Q: How can an antibody grip a patch that mixes greasy side chains, exposed backbone and positive charges? The target is a bacterial HTH cro/C1-type domain-containing protein.

Target: MITELNNKQQSKADKELAAYRLRQARIDAGYPTANHASVSFGWSIKTYLQHEEAKRPFNAETALKYSKAFKVSSVWLLGGNADV

Starting antibody: VH: QVQLPESGPRLVKPSETLSLTCSVSGESVSNTNSRWTWIRQHPGKGLEWIGNIAYNGHTNYSPSLKTRLTISIDTSKNQFYLRLNSATAADTAVYYCARQSVSVTESGTWVLQMDVWGQGTTVTVSS VL: DIVMTQSPLSLPVTPGEPASISCRSSQSLDDDDDGSDLDWYLQKPGQSPQLLIYLESNRASGVPDRFSGSGSGTYFTLKISRVEAEDVGVYYCMQSEDVQRTFGQGTKVEIK

Modelled complex:
């Protein structure tokens, strides 16, 4: 029970970090709103907002898509370090 | 009110390039809330999504047409275009342009939906 | 590509009776409280397609409440509670989960 609770807390923190980094990457890439980015690339607006609001985690494949669009590391988006 | 008349030659010879224009009125193609879409319908068959373009030139193409396909946009003329190289009889269809536009559900969910369609133009690829 | 498969392809109906059309996707469309990225279009005879349902279950502006959409995952249904003569045409599902949209084959609804 305690380990499962700690894992849920860790997973929630990871999802929130990824969402925060995604939002920052979008803004830094010159897309002032989530709708602007989603329309610009043709993404599902619903799904993109869920990722940016930490309502749904995104996987490595999706992170790669966002990393190409916003020109950031996909590993960094998912909460990792962007080491040189 | 947004309108999307399609135009271009109705007869295209095999191996030539199929070229169509969608003239947009009632809205700017520079609208950052819209994507501009081409769809076709072969005789007696269903709808086939071809591709779309945003005001900044970003395109998404159907994988089956990608190698022959160019979609482009001219914001000064308020138009977007379809070019399909090396036409064959299999490209005979009614061609539609459509707007994908941002909308919000009653529950507050944002969506990008094809809400306005042109009337369609028939293109025949034949000798 | 996400393949969309409709059933039936032809649906003869009697006015006043219900009708149901199914659509299956080759991959799960993401499902949540906000609805799946699955749309329905109607093409009436001699007309361009028009949006009928979006995000699985939301009616487009001006669409009567006899039309309803439901489903999740890979299986979706459009229902008409009481078919009217004006409802004839070809119905298409389309997934909008992928940037490369794909349509079902269409279901032709016609009066018996």
């Amino acid at each position: 029970m305690i380990t499962e609770l700690n894992n849920k807390q860790q997973s929630k923190a990871d999802k929130e970090l990824a969402a925060y980094r995604l939002r920052q990457a979008r803004i830094d890439a010159g897309y002032p709103t989530a709708n602007h980015a989603s329309v610009s690339f043709g993404w599902s607006i619903k799904t993109y907002l869920q990722h940016e609001e930490a309502k749904r985690p995104f996987n490595a494949e999706t992170a790669l898509k966002y990393s190409k669009a916003f020109k950031v590391s996909s590993v960094w988006l998912l909460g990792g370090n962007a080491d040189v | 009110q947004v309108q999307l008349p399609e135009s271009g030659p109705r007869l295209v010879k095999p191996s030539e390039t199929l070229s169509l224009t969608c003239s947009v009125s009632g809205e700017s193609v520079s609208n950052t809330n819209s994507r501009w879409t081409w769809i076709r319908q072969h005789p007696g068959k269903g709808l086939e999504w071809i591709g779309n373009i945003a005001y900044n030139g970003h395109t998404n193409y159907s994988p089956s047409l990608k190698t022959r396909l160019t979609i482009s946009i001219d914001t000064s003329k308020n138009q977007f275009y379809l070019r399909l190289n090396s036409a064959t009889a299999a490209d005979t269809a009614v061609y539609y342009c459509a707007r994908q536009s941002v909308s919000v559900t009653e529950s507050g969910t944002w969506v990008l939906q094809m809400d306005v369609w042109g009337q369609g133009t028939t293109v025949t690829v034949s000798s | 590509d996400i393949v969309m498969t409709q059933s039936p392809l032809s649906l003869p109906v009697t006015p006043g009776e219900p009708a149901s059309i199914s659509c299956r996707s080759s991959q799960s469309l993401d499902d949540d409280d906000d609805g799946s990225d699955l749309d329905w279009y109607l093409q009436k005879p001699g007309q361009s397609p028009q949006l009928l349902i979006y995000l699985e279950s939301n009616r487009a502006s001006g669409v009567p409440d006899r039309f309803s959409g439901s489903g999740s995952g890979t299986y979706f249904t459009l229902k008409i509670s009481r078919v009217e003569a004006e409802d004839v045409g070809v119905y298409y599902c389309m997934q909008s989960e992928d940037v490369q949209r794909t349509f079902g084959q269409g279901t032709k609804v016609e009066i018996k």

A: It must cover nonpolar surface while satisfying the polar groups it buries. All structures and effects here are computed, not measured. H: and L: mark the antibody's heavy and light chains, each numbered sequentially; unprefixed residues are the target's.

Q: Before I order H:asparagine 33 to serine, H:tryptophan 110 to leucine and H:leucine 112 to glutamine, do they hurt binding?

A: Yes, predicted binding suffers badly, and no reliable pose emerges. H:Asn33 only grazes Val39, but in CDR-H3, H:Trp110 covers Asn35 and Ile45, and H:Leu112 covers Val39 and Ile45. Thinning that nonpolar cover may be the cost.

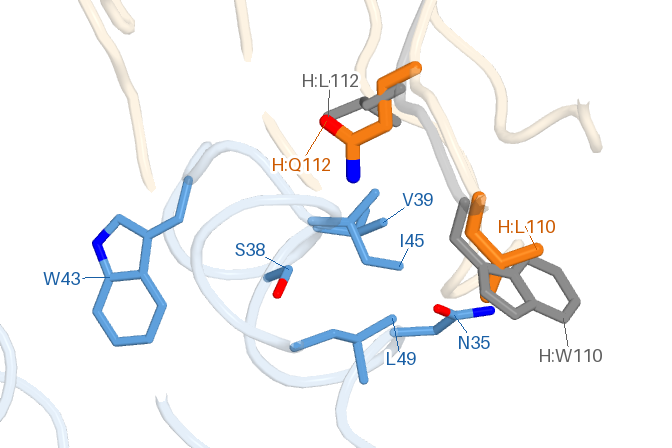
H:leucine 112 to glutamine and H:tryptophan 110 to leucine near Asn35, Val39 and Ile45, with old side chains gray, new ones orange and target residues blue. In every panel, a dashed line is a polar contact in that particular model; only those that persist from model to model count as bonds in the text.

Q: Would H:serine 34 to leucine, H:arginine 35 to tryptophan and H:alanine 54 to arginine make a stronger or weaker binder?

A: Much weaker, the prediction says, with no dependable placement. H:Arg35's hydrogen bonds to the Val39 and Ser40 backbone are forfeited, and bulkier groups may not fit where H:Ser34 skims Val39 and H:Ala54 meets Ser40.

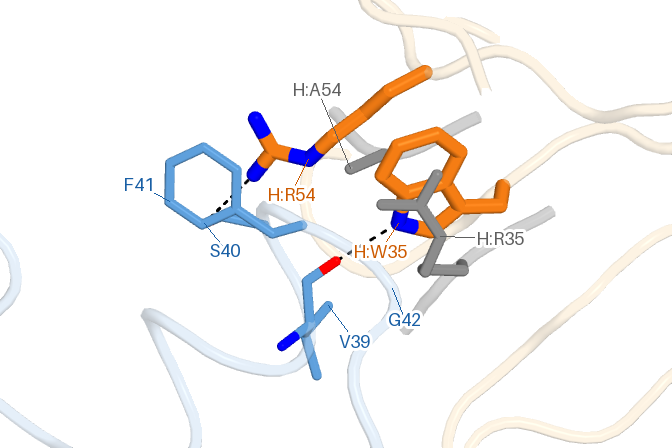
H:arginine 35 to tryptophan and H:alanine 54 to arginine beside Val39 and Ser40.

Q: Suppose H:asparagine 33 to leucine, H:arginine 35 to leucine and H:tryptophan 110 to tyrosine are introduced. What happens?

A: Binding likely improves, and this becomes the working design. H:Leu33 settles against Asn35, and H:Tyr110 adds Leu49 to tryptophan's contacts. H:Leu35 gives up the backbone hydrogen bonds, and L:Val99 loosens from Trp43. Broader packing may outweigh those losses, though no single replacement can be credited.

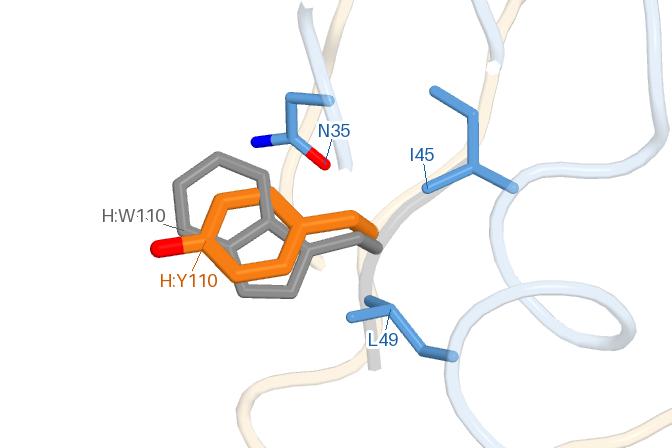
H:tryptophan 110 to tyrosine with Asn35, Ile45 and Leu49.

Q: With H:leucine 33 to tryptophan and H:asparagine 60 to tyrosine, is binding tighter than in the working design?

A: No, it is predicted far weaker, with the pose uncertain. Large rings displace both the leucine on Asn35 and the asparagine bonded to Phe41's backbone; either could be responsible.

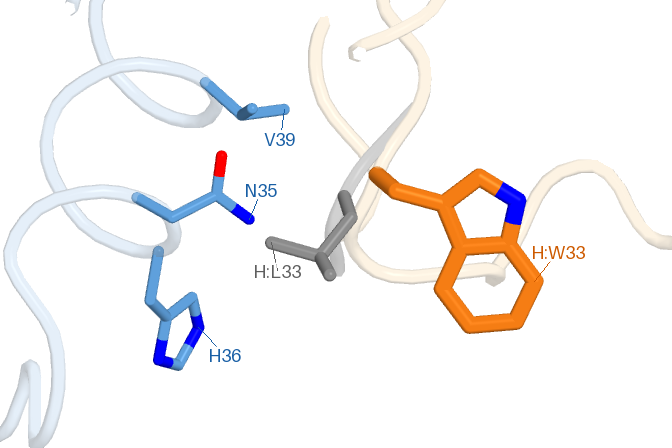
H:leucine 33 to tryptophan near Asn35, His36 and Val39.

Q: Before I order H:valine 111 to leucine, does it hurt?

A: Yes, severely in the model, which finds no convincing pose. H:Val111 hardly reaches Ile45, so contacts don't explain this. Its branching near the backbone may help shape CDR-H3.

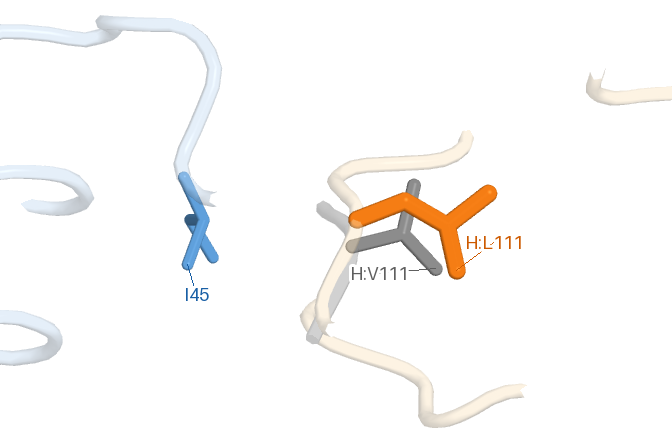
H:valine 111 to leucine near Ile45.

Q: Would L:valine 99 to threonine be stronger or weaker?

A: Stronger, as predicted, and it joins the working design. This CDR-L3 position still only brushes Phe41, Gly42 and Trp43, now also Lys65, while L:Glu97 gains a hydrogen bond to Thr47. The benefit may be indirect.

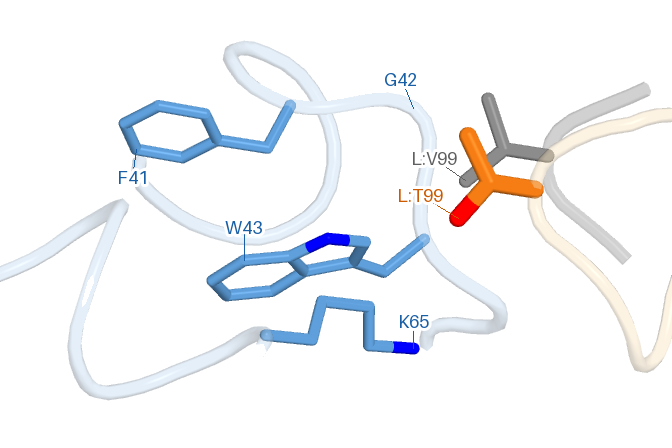
L:valine 99 to threonine beside Phe41, Gly42, Trp43 and Lys65.

Q: Suppose the next step is L:aspartate 30 to isoleucine?

A: Probably little change in binding, so aspartate stays. Here it scarcely meets Lys46. Isoleucine rests against Arg56, and H:His58 gains a hydrogen bond to Ser40's backbone, without evident profit.

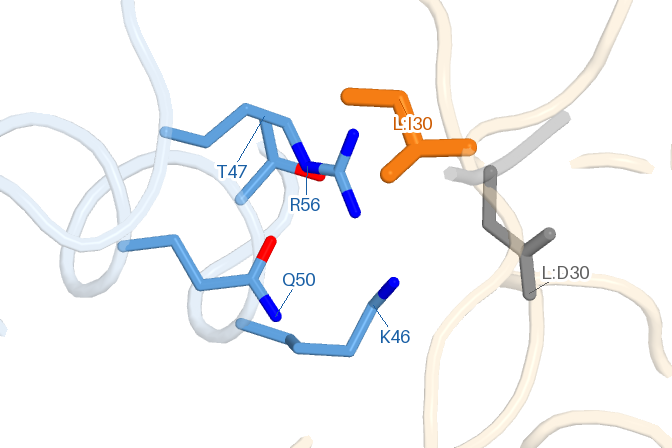
L:aspartate 30 to isoleucine near Lys46 and Arg56.

Q: Do H:tyrosine 55 to histidine and L:glutamate 97 to glutamine tighten binding?

A: No, computed binding is far weaker, with no trustworthy pose. H:Tyr55 lightly touches Ser40, while L:Glu97 bonds to Thr47 and forms a salt bridge with Arg56. Glutamine cannot keep that bridge, but the histidine could equally be at fault.

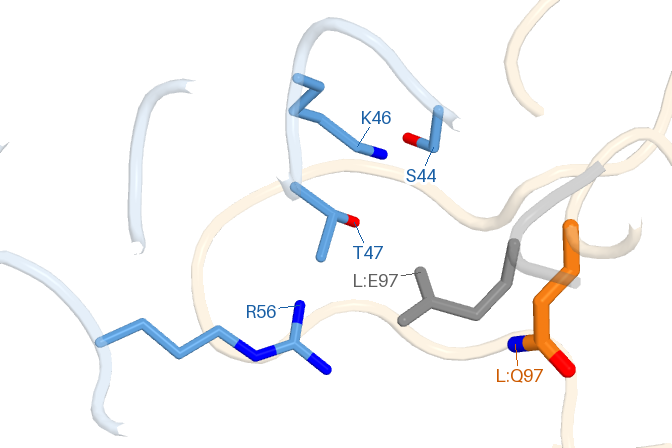
L:glutamate 97 to glutamine near Thr47 and Arg56.

Q: Before I order H:leucine 33 to threonine, L:leucine 55 to valine and L:glutamate 97 to tyrosine, do they hurt?

A: Yes, predicted binding falls sharply, leaving the pose unresolved. Shorter side chains replace the leucines on Asn35 and Lys46, and the charge facing Arg56 disappears. Their costs can't be separated.

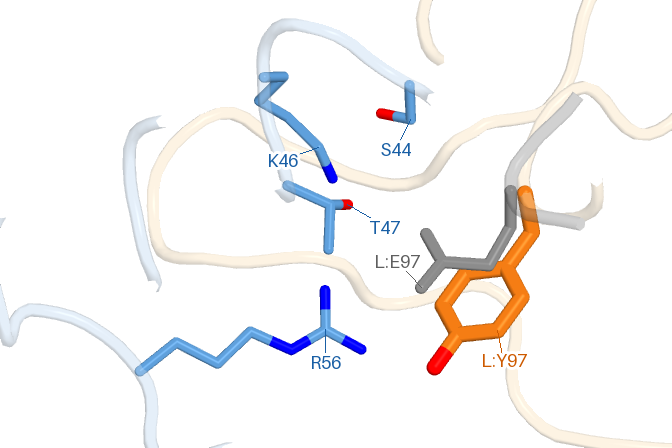
L:glutamate 97 to tyrosine near Thr47 and Arg56, overlaid on the earlier pose.

Q: Would H:asparagine 56 to histidine with L:leucine 29 to phenylalanine be stronger or weaker?

A: Stronger in the model, and both enter the working design. Where asparagine barely reaches, H:His56 in CDR-H2 hydrogen-bonds to Tyr31 and lies against Ser40. L:Phe29 makes no lasting contact, though L:Asp32 now leans on Lys46 and L:Glu97 releases Thr47. Histidine is the plausible contributor, but isn't tested alone.

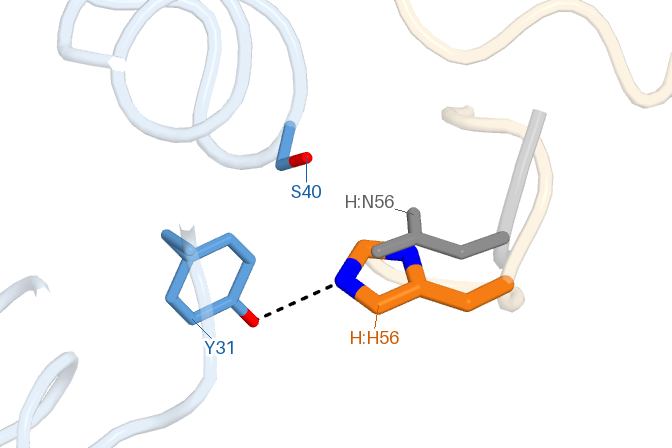
H:asparagine 56 to histidine with Tyr31 and Ser40.

Q: Suppose H:leucine 35 to threonine, H:tyrosine 110 to tryptophan and L:aspartate 30 to serine go in?

A: Binding probably weakens greatly. H:Thr35 meets Val39 and tryptophan keeps tyrosine's partners, but serine loses the salt bridge L:Asp30 now makes with Arg56, and L:Asp32 eases off Lys46. A looser hold on these basic residues may contribute.

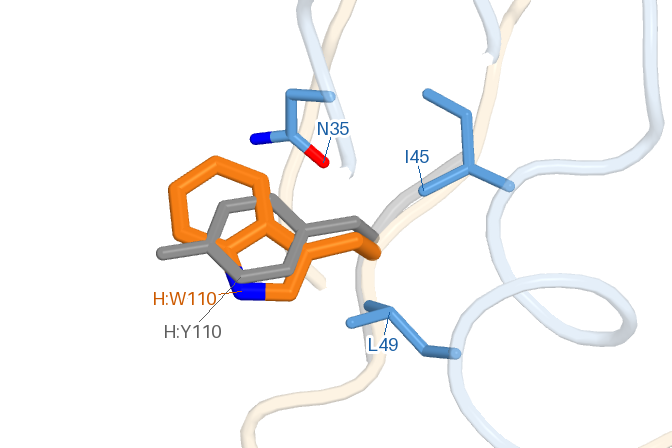
H:tyrosine 110 to tryptophan against Asn35, Ile45 and Leu49.

Q: Do L:aspartate 34 to methionine and L:glutamate 97 to arginine tighten binding?

A: No, predicted binding is essentially unchanged, and neither is kept. Methionine still lies along Lys46 but drops the hydrogen bond to Gln50. L:Glu97 is by now marginal, which may explain why reversing its charge is tolerated.

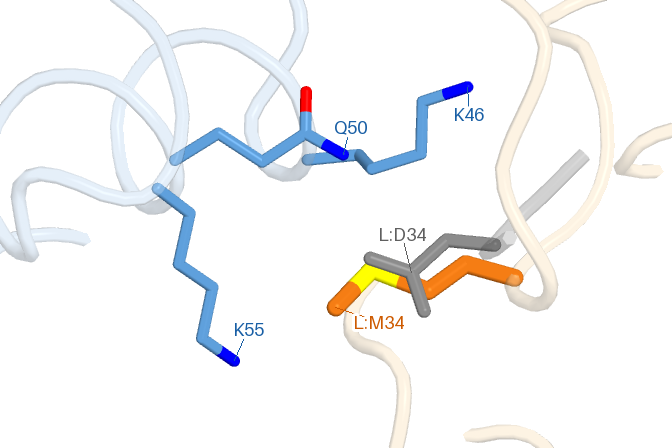
L:aspartate 34 to methionine near Lys46 and Gln50.

Q: Before I order H:leucine 35 to lysine, does it hurt?

A: Yes, predicted binding suffers greatly, despite added contacts. Lysine presses on Val39 and Gly42, which leucine only skims, and bonds to Ser40's backbone; L:Thr99 also meets Trp43. Burying a charge may cost more than these repay.

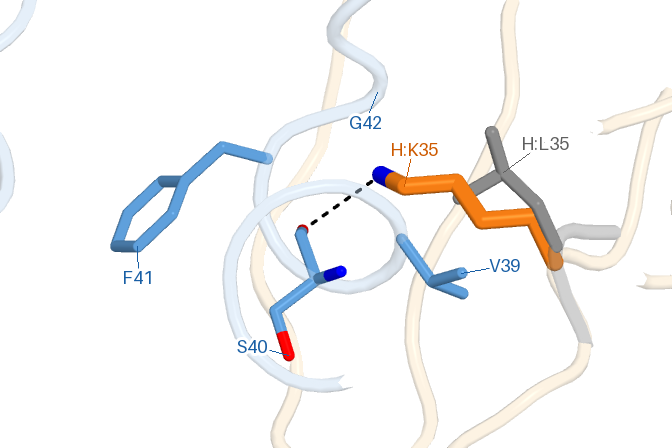
H:leucine 35 to lysine beside Val39, Ser40 and Gly42.

Q: Would H:valine 111 to threonine be stronger or weaker?

A: Neither; the prediction is comparable, so valine stays. Both just graze Ile45. Threonine shares valine's branched shape and leucine doesn't, suggesting shape matters here more than greasiness.

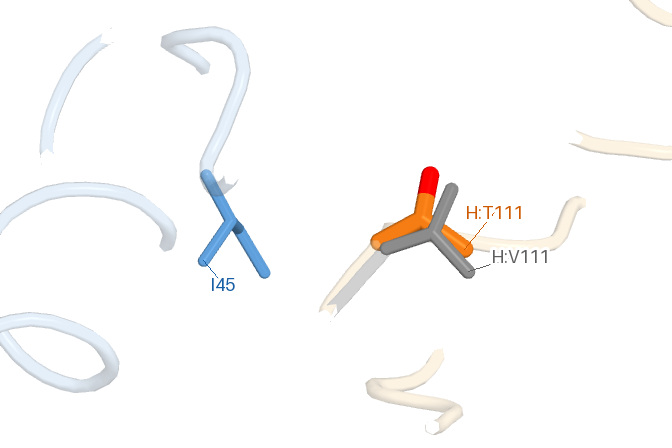
H:valine 111 to threonine near Ile45.

Q: Suppose H:serine 34 to tryptophan, H:leucine 35 to aspartate and H:histidine 58 to arginine are introduced?

A: Binding is expected to weaken drastically, with no credible pose. Bulk and charge arrive beside Val39, and the histidine ring on Phe41 is lost. Any of these could be responsible.

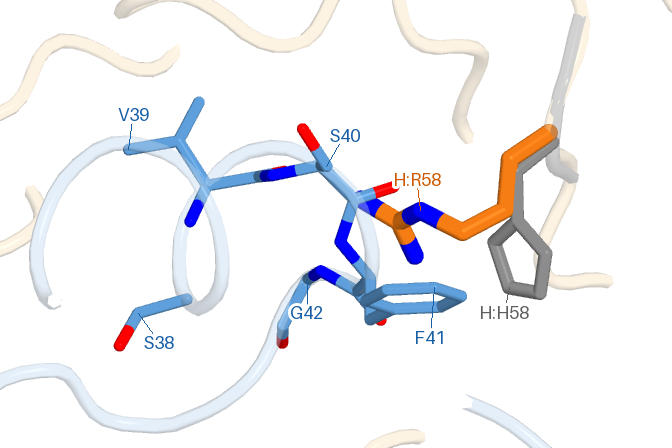
H:histidine 58 to arginine near Ser40 and Phe41, overlaid on the earlier pose.

Q: Which design comes out best?

A: The one carrying H:Leu33, H:Leu35, H:His56, H:Tyr110, L:Phe29 and L:Thr99. It is predicted to bind far better than the start, with a confidently modelled interface.

Final antibody: VH: QVQLPESGPRLVKPSETLSLTCSVSGESVSNTLSLWTWIRQHPGKGLEWIGNIAYHGHTNYSPSLKTRLTISIDTSKNQFYLRLNSATAADTAVYYCARQSVSVTESGTYVLQMDVWGQGTTVTVSS VL: DIVMTQSPLSLPVTPGEPASISCRSSQSFDDDDDGSDLDWYLQKPGQSPQLLIYLESNRASGVPDRFSGSGSGTYFTLKISRVEAEDVGVYYCMQSEDTQRTFGQGTKVEIK

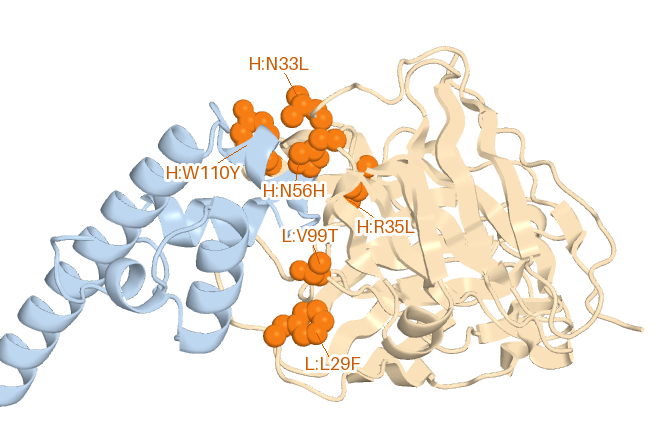
The final complex, target pale blue and antibody pale orange, with side chains changed from the start as orange spheres.

Q: What does this target want from a binder?

A: The predictions favor nonpolar and aromatic cover over Asn35, Val39, Ile45 and Leu49, supplied by H:Leu33, H:Val102, H:Tyr110 and H:Leu112. Nearby, H:Tyr55 and H:His56 hydrogen-bond to His36 and Tyr31, H:His58 rests on Phe41, and H:Asn60 and L:Arg101 bond to the backbone of Phe41 and Gly42. Acidic CDR-L1 residues, especially L:Asp32 and L:Asp37, meet the positive charges of Lys46 and Arg56.

Single replacements favor threonine at L:99 and argue against lysine at H:35 or leucine at H:111. Combined ones caution, less firmly, against enlarging H:Ser34 or H:Ala54 and thinning the cover on Ile45. Extra contacts alone do not ensure better predicted binding.